# Designing a minibinder for BnaC08g15810D

The target is the Brassicaceae protein BnaC08g15810D.

Target sequence: MITEREYVSAMRALHELKSQKHLAEVLESEERVGEAVGVLRRASAAARRSMPSKEDKWITIFKNEREEVSKKMAKYEKLNDFLLERIPVETELPFPKGETIVKLIPYIPTRWEQELRFK

Starting binder: SSDEITVRLDADALRLVISDGDEVLELSPDDLSLFDKLPKIKAKYEANLREMLADPVAFAKKVVAARRERAAQ

Predicted complex (target, then binder):
Amino acid sequence: MITEREYVSAMRALHELKSQKHLAEVLESEERVGEAVGVLRRASAAARRSMPSKEDKWITIFKNEREEVSKKMAKYEKLNDFLLERIPVETELPFPKGETIVKLIPYIPTRWEQELRFK
Amino acid sequence: SSDEITVRLDADALRLVISDGDEVLELSPDDLSLFDKLPKIKAKYEANLREMLADPVAFAKKVVAARRERAAQ
């Protein structure tokens, strides 16, 4: 079983990973590939540190999200290996806009996925 | 040890393989049609592709220099 505090912490960590991934996609669409690579490196580092819950369903959720971040990072790294755009240092990287769109939703043991909107 | 790099170009596959010490980098440019909605990236990709095919050793040195600069930050 998962506590309400553990659930909120897990949802926050997941939202942060998804918002960073979305920001990288926006940066790519704005042709800012070097910044997109930097943001995905930051997201990947955060994903490696994320262990918000030991419940099997949350472990699977974060494993899948870490894999998606890793795949997208590899895609943008490969692209930039050829484009040779400067990757800004961490202090120069943009952040997702600060509006929170994630609501607290009761845990559903047989279904974990929730609709999230990122900006 | 040497600061030499090894460069191999497979022109048919548009694949450049660069060895820098223990690191191996494989450059395989994507289909340019993927960038139809990203005209600045497409133009830069085309220019770099022409540069790579014209002088793959010089291009590889440029790639290695950029990677070494990033590692120094």

Every structure and binding change here is a computational prediction, unconfirmed by measurement.

## Variant 1

Problem: The starting binder, the first incumbent, takes the swaps proline 39 to histidine, lysine 40 to histidine, tyrosine 45 to leucine and glutamine 73 to isoleucine. Its Pro39 grazes target Glu31, which Lys40 hydrogen-bonds through its backbone. Tyr45 rests on target Leu79, Phe82 and Leu83, while Gln73 skims target Ile87 and Val89. Would binding be weaker or stronger?

Solution: Much weaker, the prediction says, with no reliable binding arrangement. Leucine may be too small to replace the tyrosine ring, though no swap is tested alone.

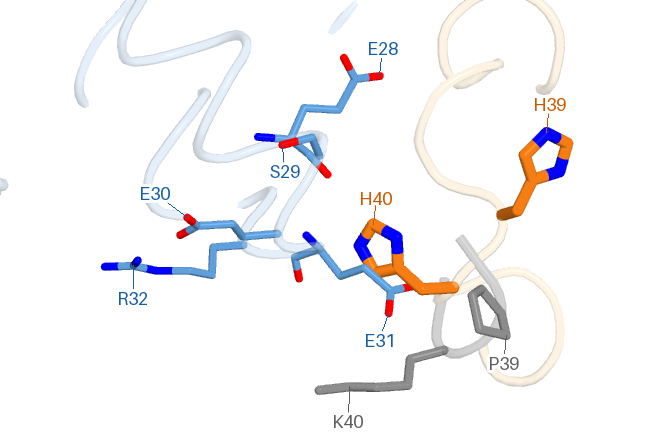
Lysine 40 and proline 39 to histidine, overlaid on the incumbent's pose near target Glu31, with old side chains gray, new ones orange and target residues blue. Here and below, any dashes link polar atoms that lie close in one sampled model; only those that persist from model to model count as bonds in the text.

## Variant 2

Problem: The binder swaps leucine 25 to alanine, isoleucine 41 to leucine, lysine 44 to alanine and asparagine 48 to aspartate. The originals contact target residues including Asp81, Glu31, Glu85 and Phe82, respectively. Is this affinity-enhancing, affinity-reducing or affinity-neutral?

Solution: Strongly affinity-reducing, as modelled. The binder's placement becomes uncertain, and losing the salt bridge to target Glu85 may contribute.

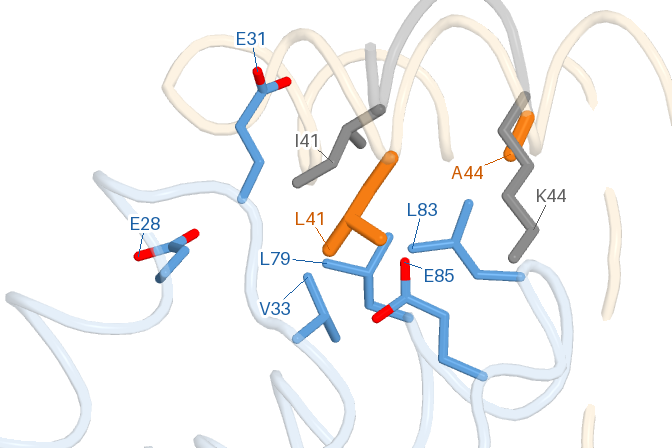
Isoleucine 41 to leucine and lysine 44 to alanine, overlaid on the incumbent's pose near target Glu31, Leu83 and Glu85.

## Variant 3

Problem: The swaps are proline 29 to aspartate, phenylalanine 35 to tyrosine, proline 39 to leucine and lysine 44 to arginine. In order, the originals meet target Phe82, Leu79, Glu31 (faintly) and Glu85. How does binding compare with the incumbent's?

Solution: It is predicted to be far weaker, and no convincing complex emerges. New polar groups beside the target's hydrophobic Phe82 and Leu79 may be costly.

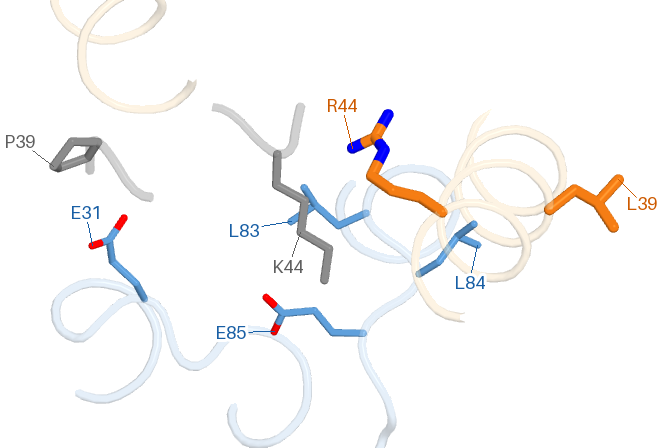
Lysine 44 to arginine and proline 39 to leucine, overlaid on the incumbent's pose near target Glu31 and Glu85.

## Variant 4

Problem: Binder Leu25 lies against target Asp81, and Pro29 against target Phe82. How would binding shift with leucine 25 to phenylalanine and proline 29 to lysine?

Solution: It is expected to weaken. The fit is unresolved, but the ring may crowd its neighbours, or lysine may loosen a loop that proline stiffens.

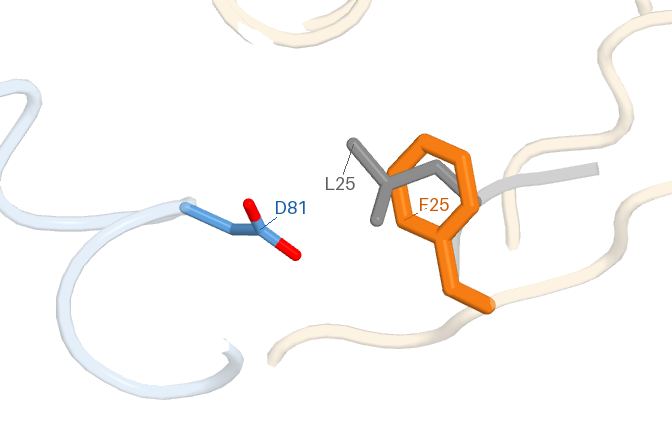
Leucine 25 to phenylalanine, beside target Asp81.

## Variant 5

Problem: The binder swaps leucine 27 to alanine, aspartate 30 to alanine, lysine 44 to glutamate and alanine 66 to valine. Leu27 touches target Asp81 and Phe82, and Lys44 pairs with target Glu85. Asp30 and Ala66 brush target Lys78 and Leu84, respectively. Improvement or regression?

Solution: A large regression in predicted binding, without dependable docking. One suspect is the charge reversal facing target Glu85, which would turn attraction into repulsion.

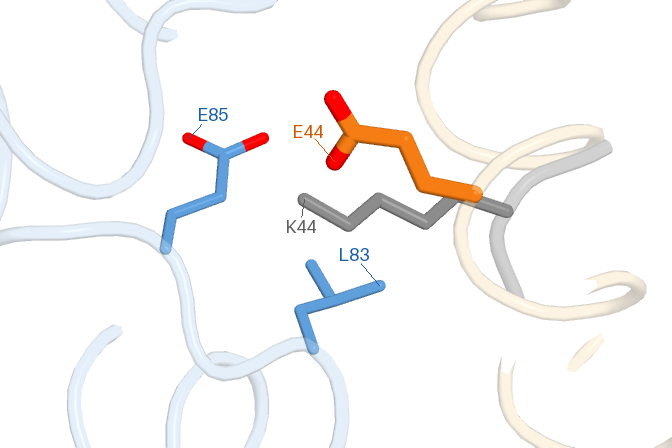
Lysine 44 to glutamate, with target Leu83 and Glu85.

## Variant 6

Problem: Binder Leu38 leans on target Ser29 and Glu31, while Asn48 hydrogen-bonds to the target backbone at Phe82 and Leu83. Would leucine 38 to arginine with asparagine 48 to isoleucine make binding weaker or stronger?

Solution: Far weaker, by prediction, with no trustworthy placement. Isoleucine's side chain cannot form hydrogen bonds, a plausible cause, although this pair does not separate the effects.

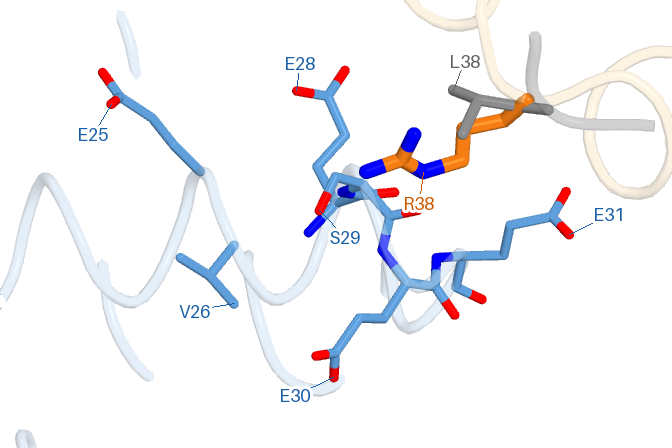
Leucine 38 to arginine, overlaid on the incumbent's pose near target Glu28, Ser29 and Glu31.

## Variant 7

Problem: The swaps are phenylalanine 35 to tryptophan, lysine 40 to arginine, tyrosine 45 to phenylalanine and methionine 52 to isoleucine. Binder Lys40 holds target Glu31, and the others together cover target Leu79, Phe82 and Leu83. Is affinity enhanced, reduced or unchanged?

Solution: Computed affinity is greatly reduced, and the complex is ill defined. Each swap keeps its chemical class, suggesting that exact shape matters here.

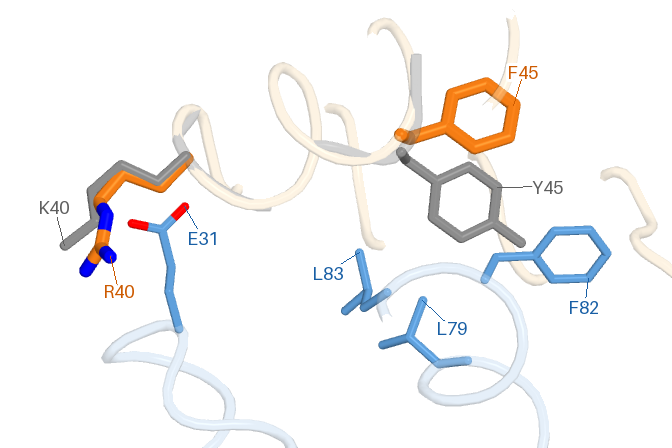
Tyrosine 45 to phenylalanine and lysine 40 to arginine, with target Glu31, Leu79, Phe82 and Leu83.

## Variant 8

Problem: The binder swaps leucine 38 to serine, tyrosine 45 to phenylalanine, methionine 52 to glutamine and arginine 70 to tryptophan. Leu38 meets target Ser29 and Glu31, Tyr45 and Met52 share target Phe82, and Arg70 salt-bridges target Asp81. How does this variant bind compared with the incumbent?

Solution: Much more weakly in the model, which cannot place it securely. Polar serine and glutamine may sacrifice useful hydrophobic packing.

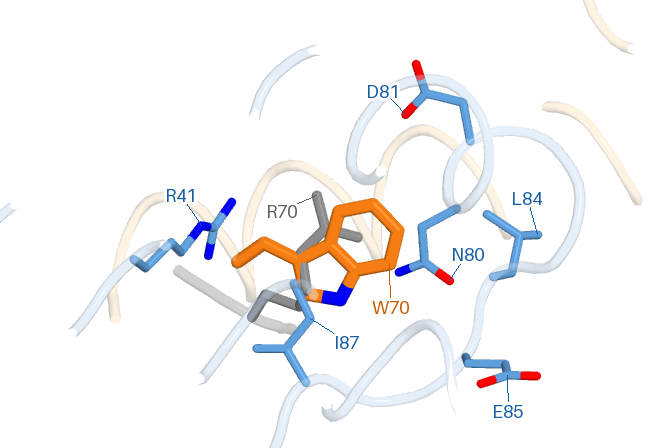
Arginine 70 to tryptophan, near target Arg41, Asp81 and Ile87.

## Variant 9

Problem: Binder Lys44 rests on target Leu83 and pairs with target Glu85, while Gln73 grazes target Ile87 and Val89. How would binding shift with lysine 44 to arginine and glutamine 73 to arginine?

Solution: It is predicted to weaken. Arg44 keeps the salt bridge and packing. Arg73 hydrogen-bonds to the backbone of target Ile87 and lies against target Val89, but also approaches target Arg86. Repulsion between those positive charges may outweigh the added contacts.

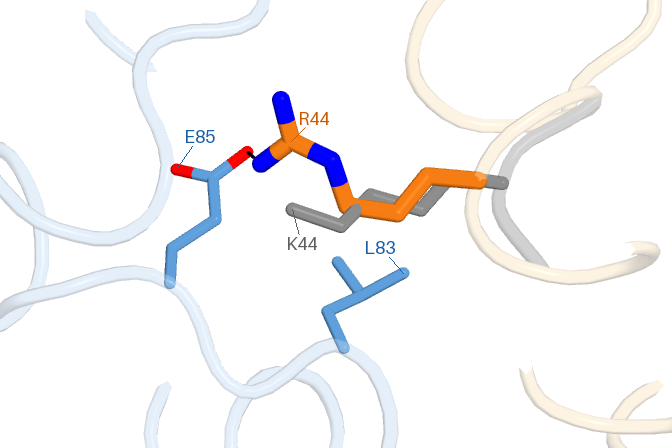
Lysine 44 to arginine, with target Leu83 and Glu85.

## Variant 10

Problem: Binder Asp36, in a loop, has no lasting target contact, whereas Asn48 bonds to the target backbone at Phe82 and Leu83. Is aspartate 36 to alanine with asparagine 48 to aspartate an improvement or a regression?

Solution: A severe predicted regression, leaving the docking uncertain. Aspartate, like isoleucine earlier, lacks asparagine's side-chain hydrogen-bond donor. That may explain the loss, although the loop swap could also matter.

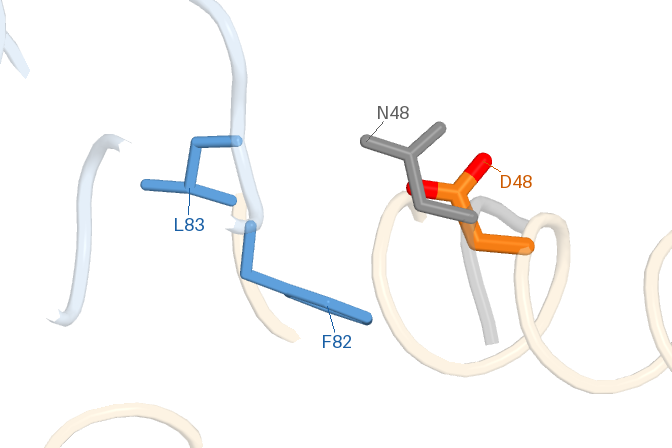
Asparagine 48 to aspartate, with target Phe82 and Leu83.

## Variant 11

Problem: The swaps are leucine 25 to methionine, phenylalanine 59 to leucine, arginine 67 to proline and arginine 70 to glycine. Binder Phe59 touches target Phe82 and Leu84. The rest contact target Asp81, both arginines through salt bridges. Would binding be weaker or stronger?

Solution: Much weaker, as computed, with no settled arrangement. Proline and glycine both tend to destabilise helices, so the binder's second helix may suffer as its salt bridges disappear.

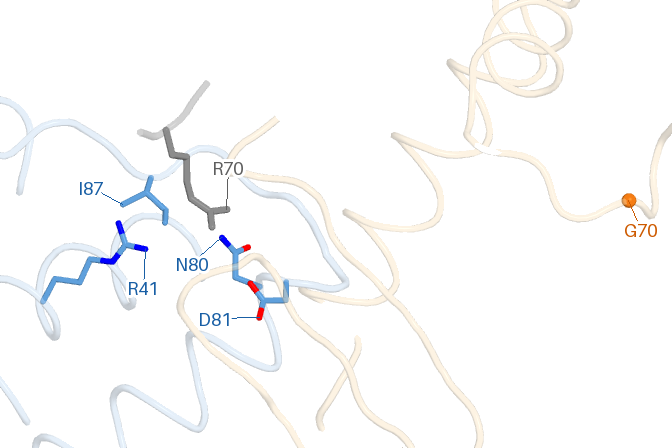
Arginine 70 to glycine, overlaid on the incumbent's pose near target Arg41, Asp81 and Ile87.

## Variant 12

Problem: The binder's first helix takes proline 39 to glycine, isoleucine 41 to threonine, tyrosine 45 to phenylalanine and leucine 49 to glutamine. Pro39 skims target Glu31, Ile41 meets target Glu31, Val33 and Leu83, and the others touch target Phe82. Is this affinity-enhancing, affinity-reducing or affinity-neutral?

Solution: Sharply affinity-reducing, by prediction. No credible complex appears, perhaps because threonine and glutamine are too polar for this hydrophobic patch.

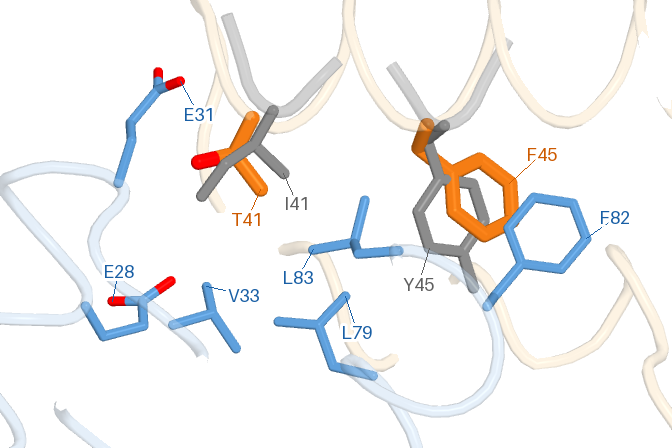
Isoleucine 41 to threonine and tyrosine 45 to phenylalanine, near target Glu31, Val33, Phe82 and Leu83.

## Variant 13

Problem: Binder Arg70, in the second helix, salt-bridges target Asp81, touches target Ile87 and sits near target Arg41. How does the arginine 70 to glutamine variant bind compared with the incumbent?

Solution: It is predicted to bind more tightly and becomes the incumbent. Gln70 gives up the salt bridge but stays against target Ile87. Relief from repulsion by target Arg41 probably outweighs that loss. Tryptophan and glycine also remove the charge, but their companion swaps obscure any benefit.

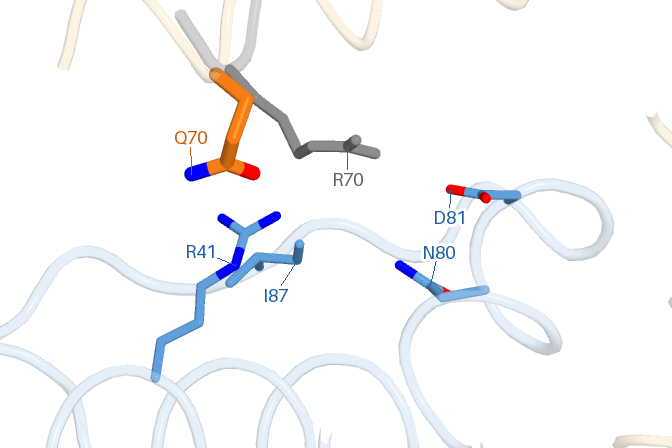
Arginine 70 to glutamine, near target Arg41, Asp81 and Ile87.

## Variant 14

Problem: Binder Leu32 makes no persistent target contact, while Lys40 lies against target Glu31 and bonds to it through the backbone. How would binding shift with leucine 32 to proline and lysine 40 to asparagine?

Solution: It is expected to strengthen, and both swaps join the incumbent. Asn40 keeps the old contacts and adds a hydrogen bond to target Glu31. Elsewhere, binder Gln73 gains one to the backbone of target Ile87. These bonds may explain the gain, though Pro32 could also steady its loop.

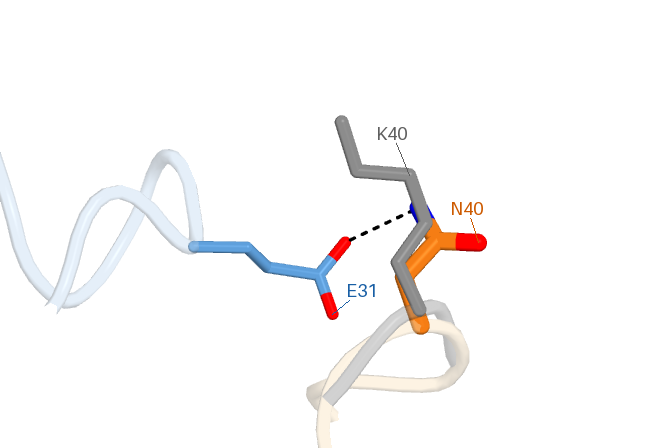
Lysine 40 to asparagine, beside target Glu31.

## Variant 15

Problem: Binder Pro39 brushes target Glu31, and Tyr45 spans target Leu79, Phe82 and Leu83. Is proline 39 to alanine with tyrosine 45 to glutamate an improvement or a regression?

Solution: A major regression in modelled binding, with no clear placement. Replacing an aromatic ring with a charge amid hydrophobic residues is the likelier cause.

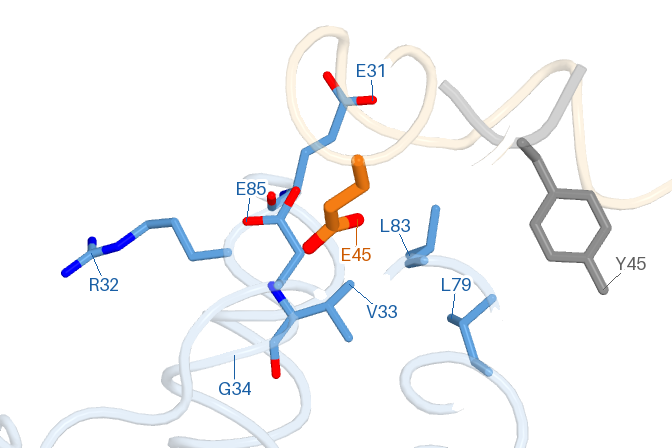
Tyrosine 45 to glutamate, overlaid on the incumbent's pose near target Val33, Leu79 and Leu83.

## Variant 16

Problem: Binder Ile5 occupies a loop without sustained target contact. Would isoleucine 5 to leucine make binding weaker or stronger?

Solution: Probably neither, as predicted binding is roughly equal, and the incumbent stays. Leu5 does not engage the target either, which fits a neutral result.

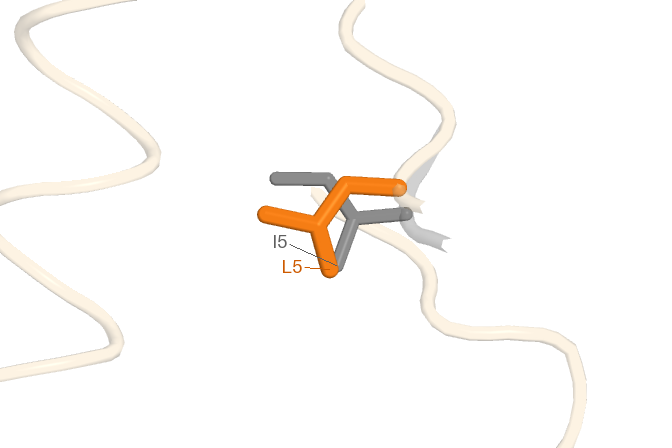
Isoleucine 5 to leucine, with no target residue near enough to draw.

## Variant 17

Problem: Binder Phe59 rests on target Phe82, while Gln73 now bonds to the backbone of target Ile87 and touches target Val89. Does phenylalanine 59 to leucine with glutamine 73 to histidine enhance, reduce or preserve affinity?

Solution: It greatly reduces predicted affinity, and the fit becomes unreliable. Leucine may leave a gap beside target Phe82, or histidine may miss the backbone bond.

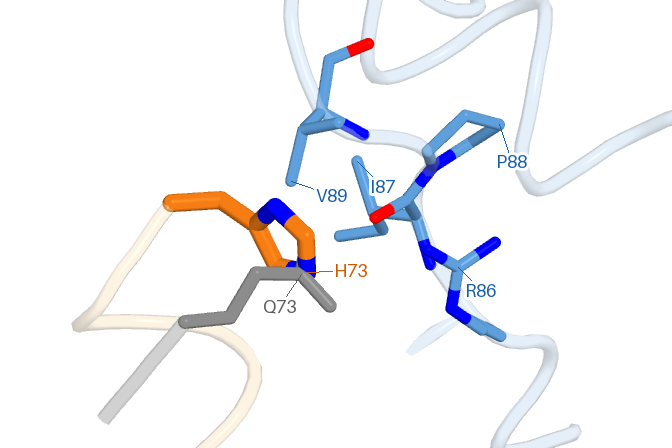
Glutamine 73 to histidine, overlaid on the incumbent's pose near target Arg86, Ile87 and Val89.

## Variant 18

Problem: The swaps are isoleucine 5 to leucine, leucine 34 to phenylalanine, phenylalanine 35 to leucine and leucine 38 to arginine, all in binder loops. Ile5 and Leu34 lack stable target contacts, Phe35 meets target Leu79, and Leu38 meets target Ser29 and Glu31. How does binding compare with the incumbent's?

Solution: It is predicted to be tighter, and all four swaps are kept. Phe34 and Leu35 both press on target Leu79. Arg38 retains the old packing and adds a salt bridge to target Glu28 and a hydrogen bond to its backbone, although binder Ile41 loses touch with target Val33. Charge pairing and wider hydrophobic cover may both help. Arg38's presence here suggests that variant 6 suffers mainly from losing binder Asn48.

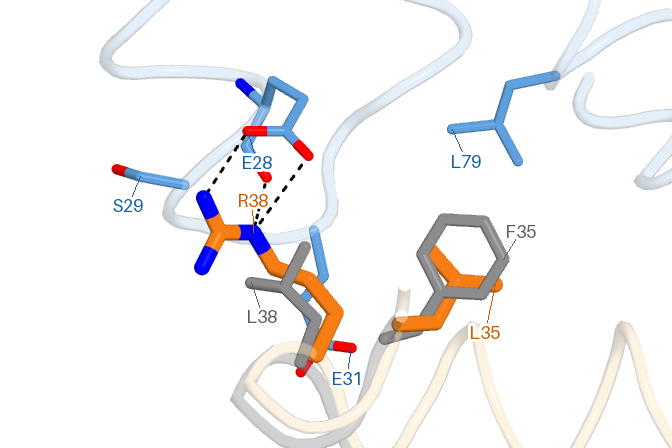
Leucine 38 to arginine and phenylalanine 35 to leucine, with target Glu28, Ser29, Glu31 and Leu79.

## What this target wants

Variant 18 is the overall best, predicted to bind far better than the start. It carries Leu5, Pro32, Phe34, Leu35, Arg38, Asn40 and Gln70.

Final binder: SSDELTVRLDADALRLVISDGDEVLELSPDDPSFLDKRPNIKAKYEANLREMLADPVAFAKKVVAARREQAAQ

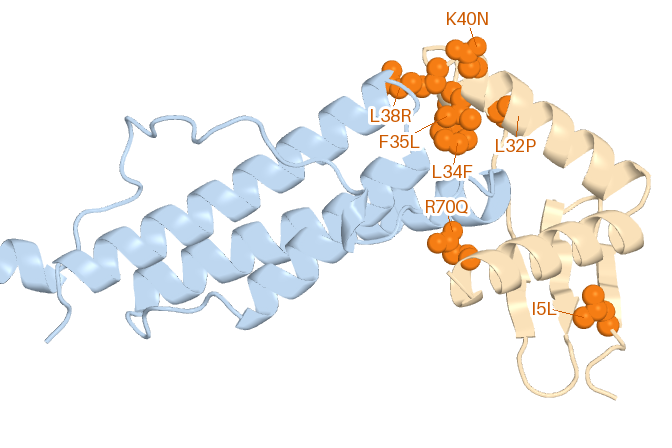
The final complex, with the target pale blue, the binder pale orange and side chains changed from the start as orange spheres.

The predictions favor close hydrophobic cover of target Leu79, Phe82 and Leu83, supplied by binder Pro29, Phe34, Leu35, Ile41, Tyr45, Leu49, Met52 and Phe59. Beside them, the amide of binder Asn48 bonds to the target backbone.

Around this core, they favor positive side chains facing acids: binder Arg38, Lys44 and Arg67 pair with target Glu28, Glu85 and Asp81, respectively. Neutral amides suit binder position 40, against target Glu31, and positions 70 and 73, along the backbone of target Ile87.

They disfavor positive charge near target Arg41 or Arg86, polar replacements in the hydrophobic core, helix breakers in the binder's second helix and loss of binder Asn48 or Tyr45. Most of these cautions are inferred from combined swaps, and only arginine 70 to glutamine shows a predicted gain on its own.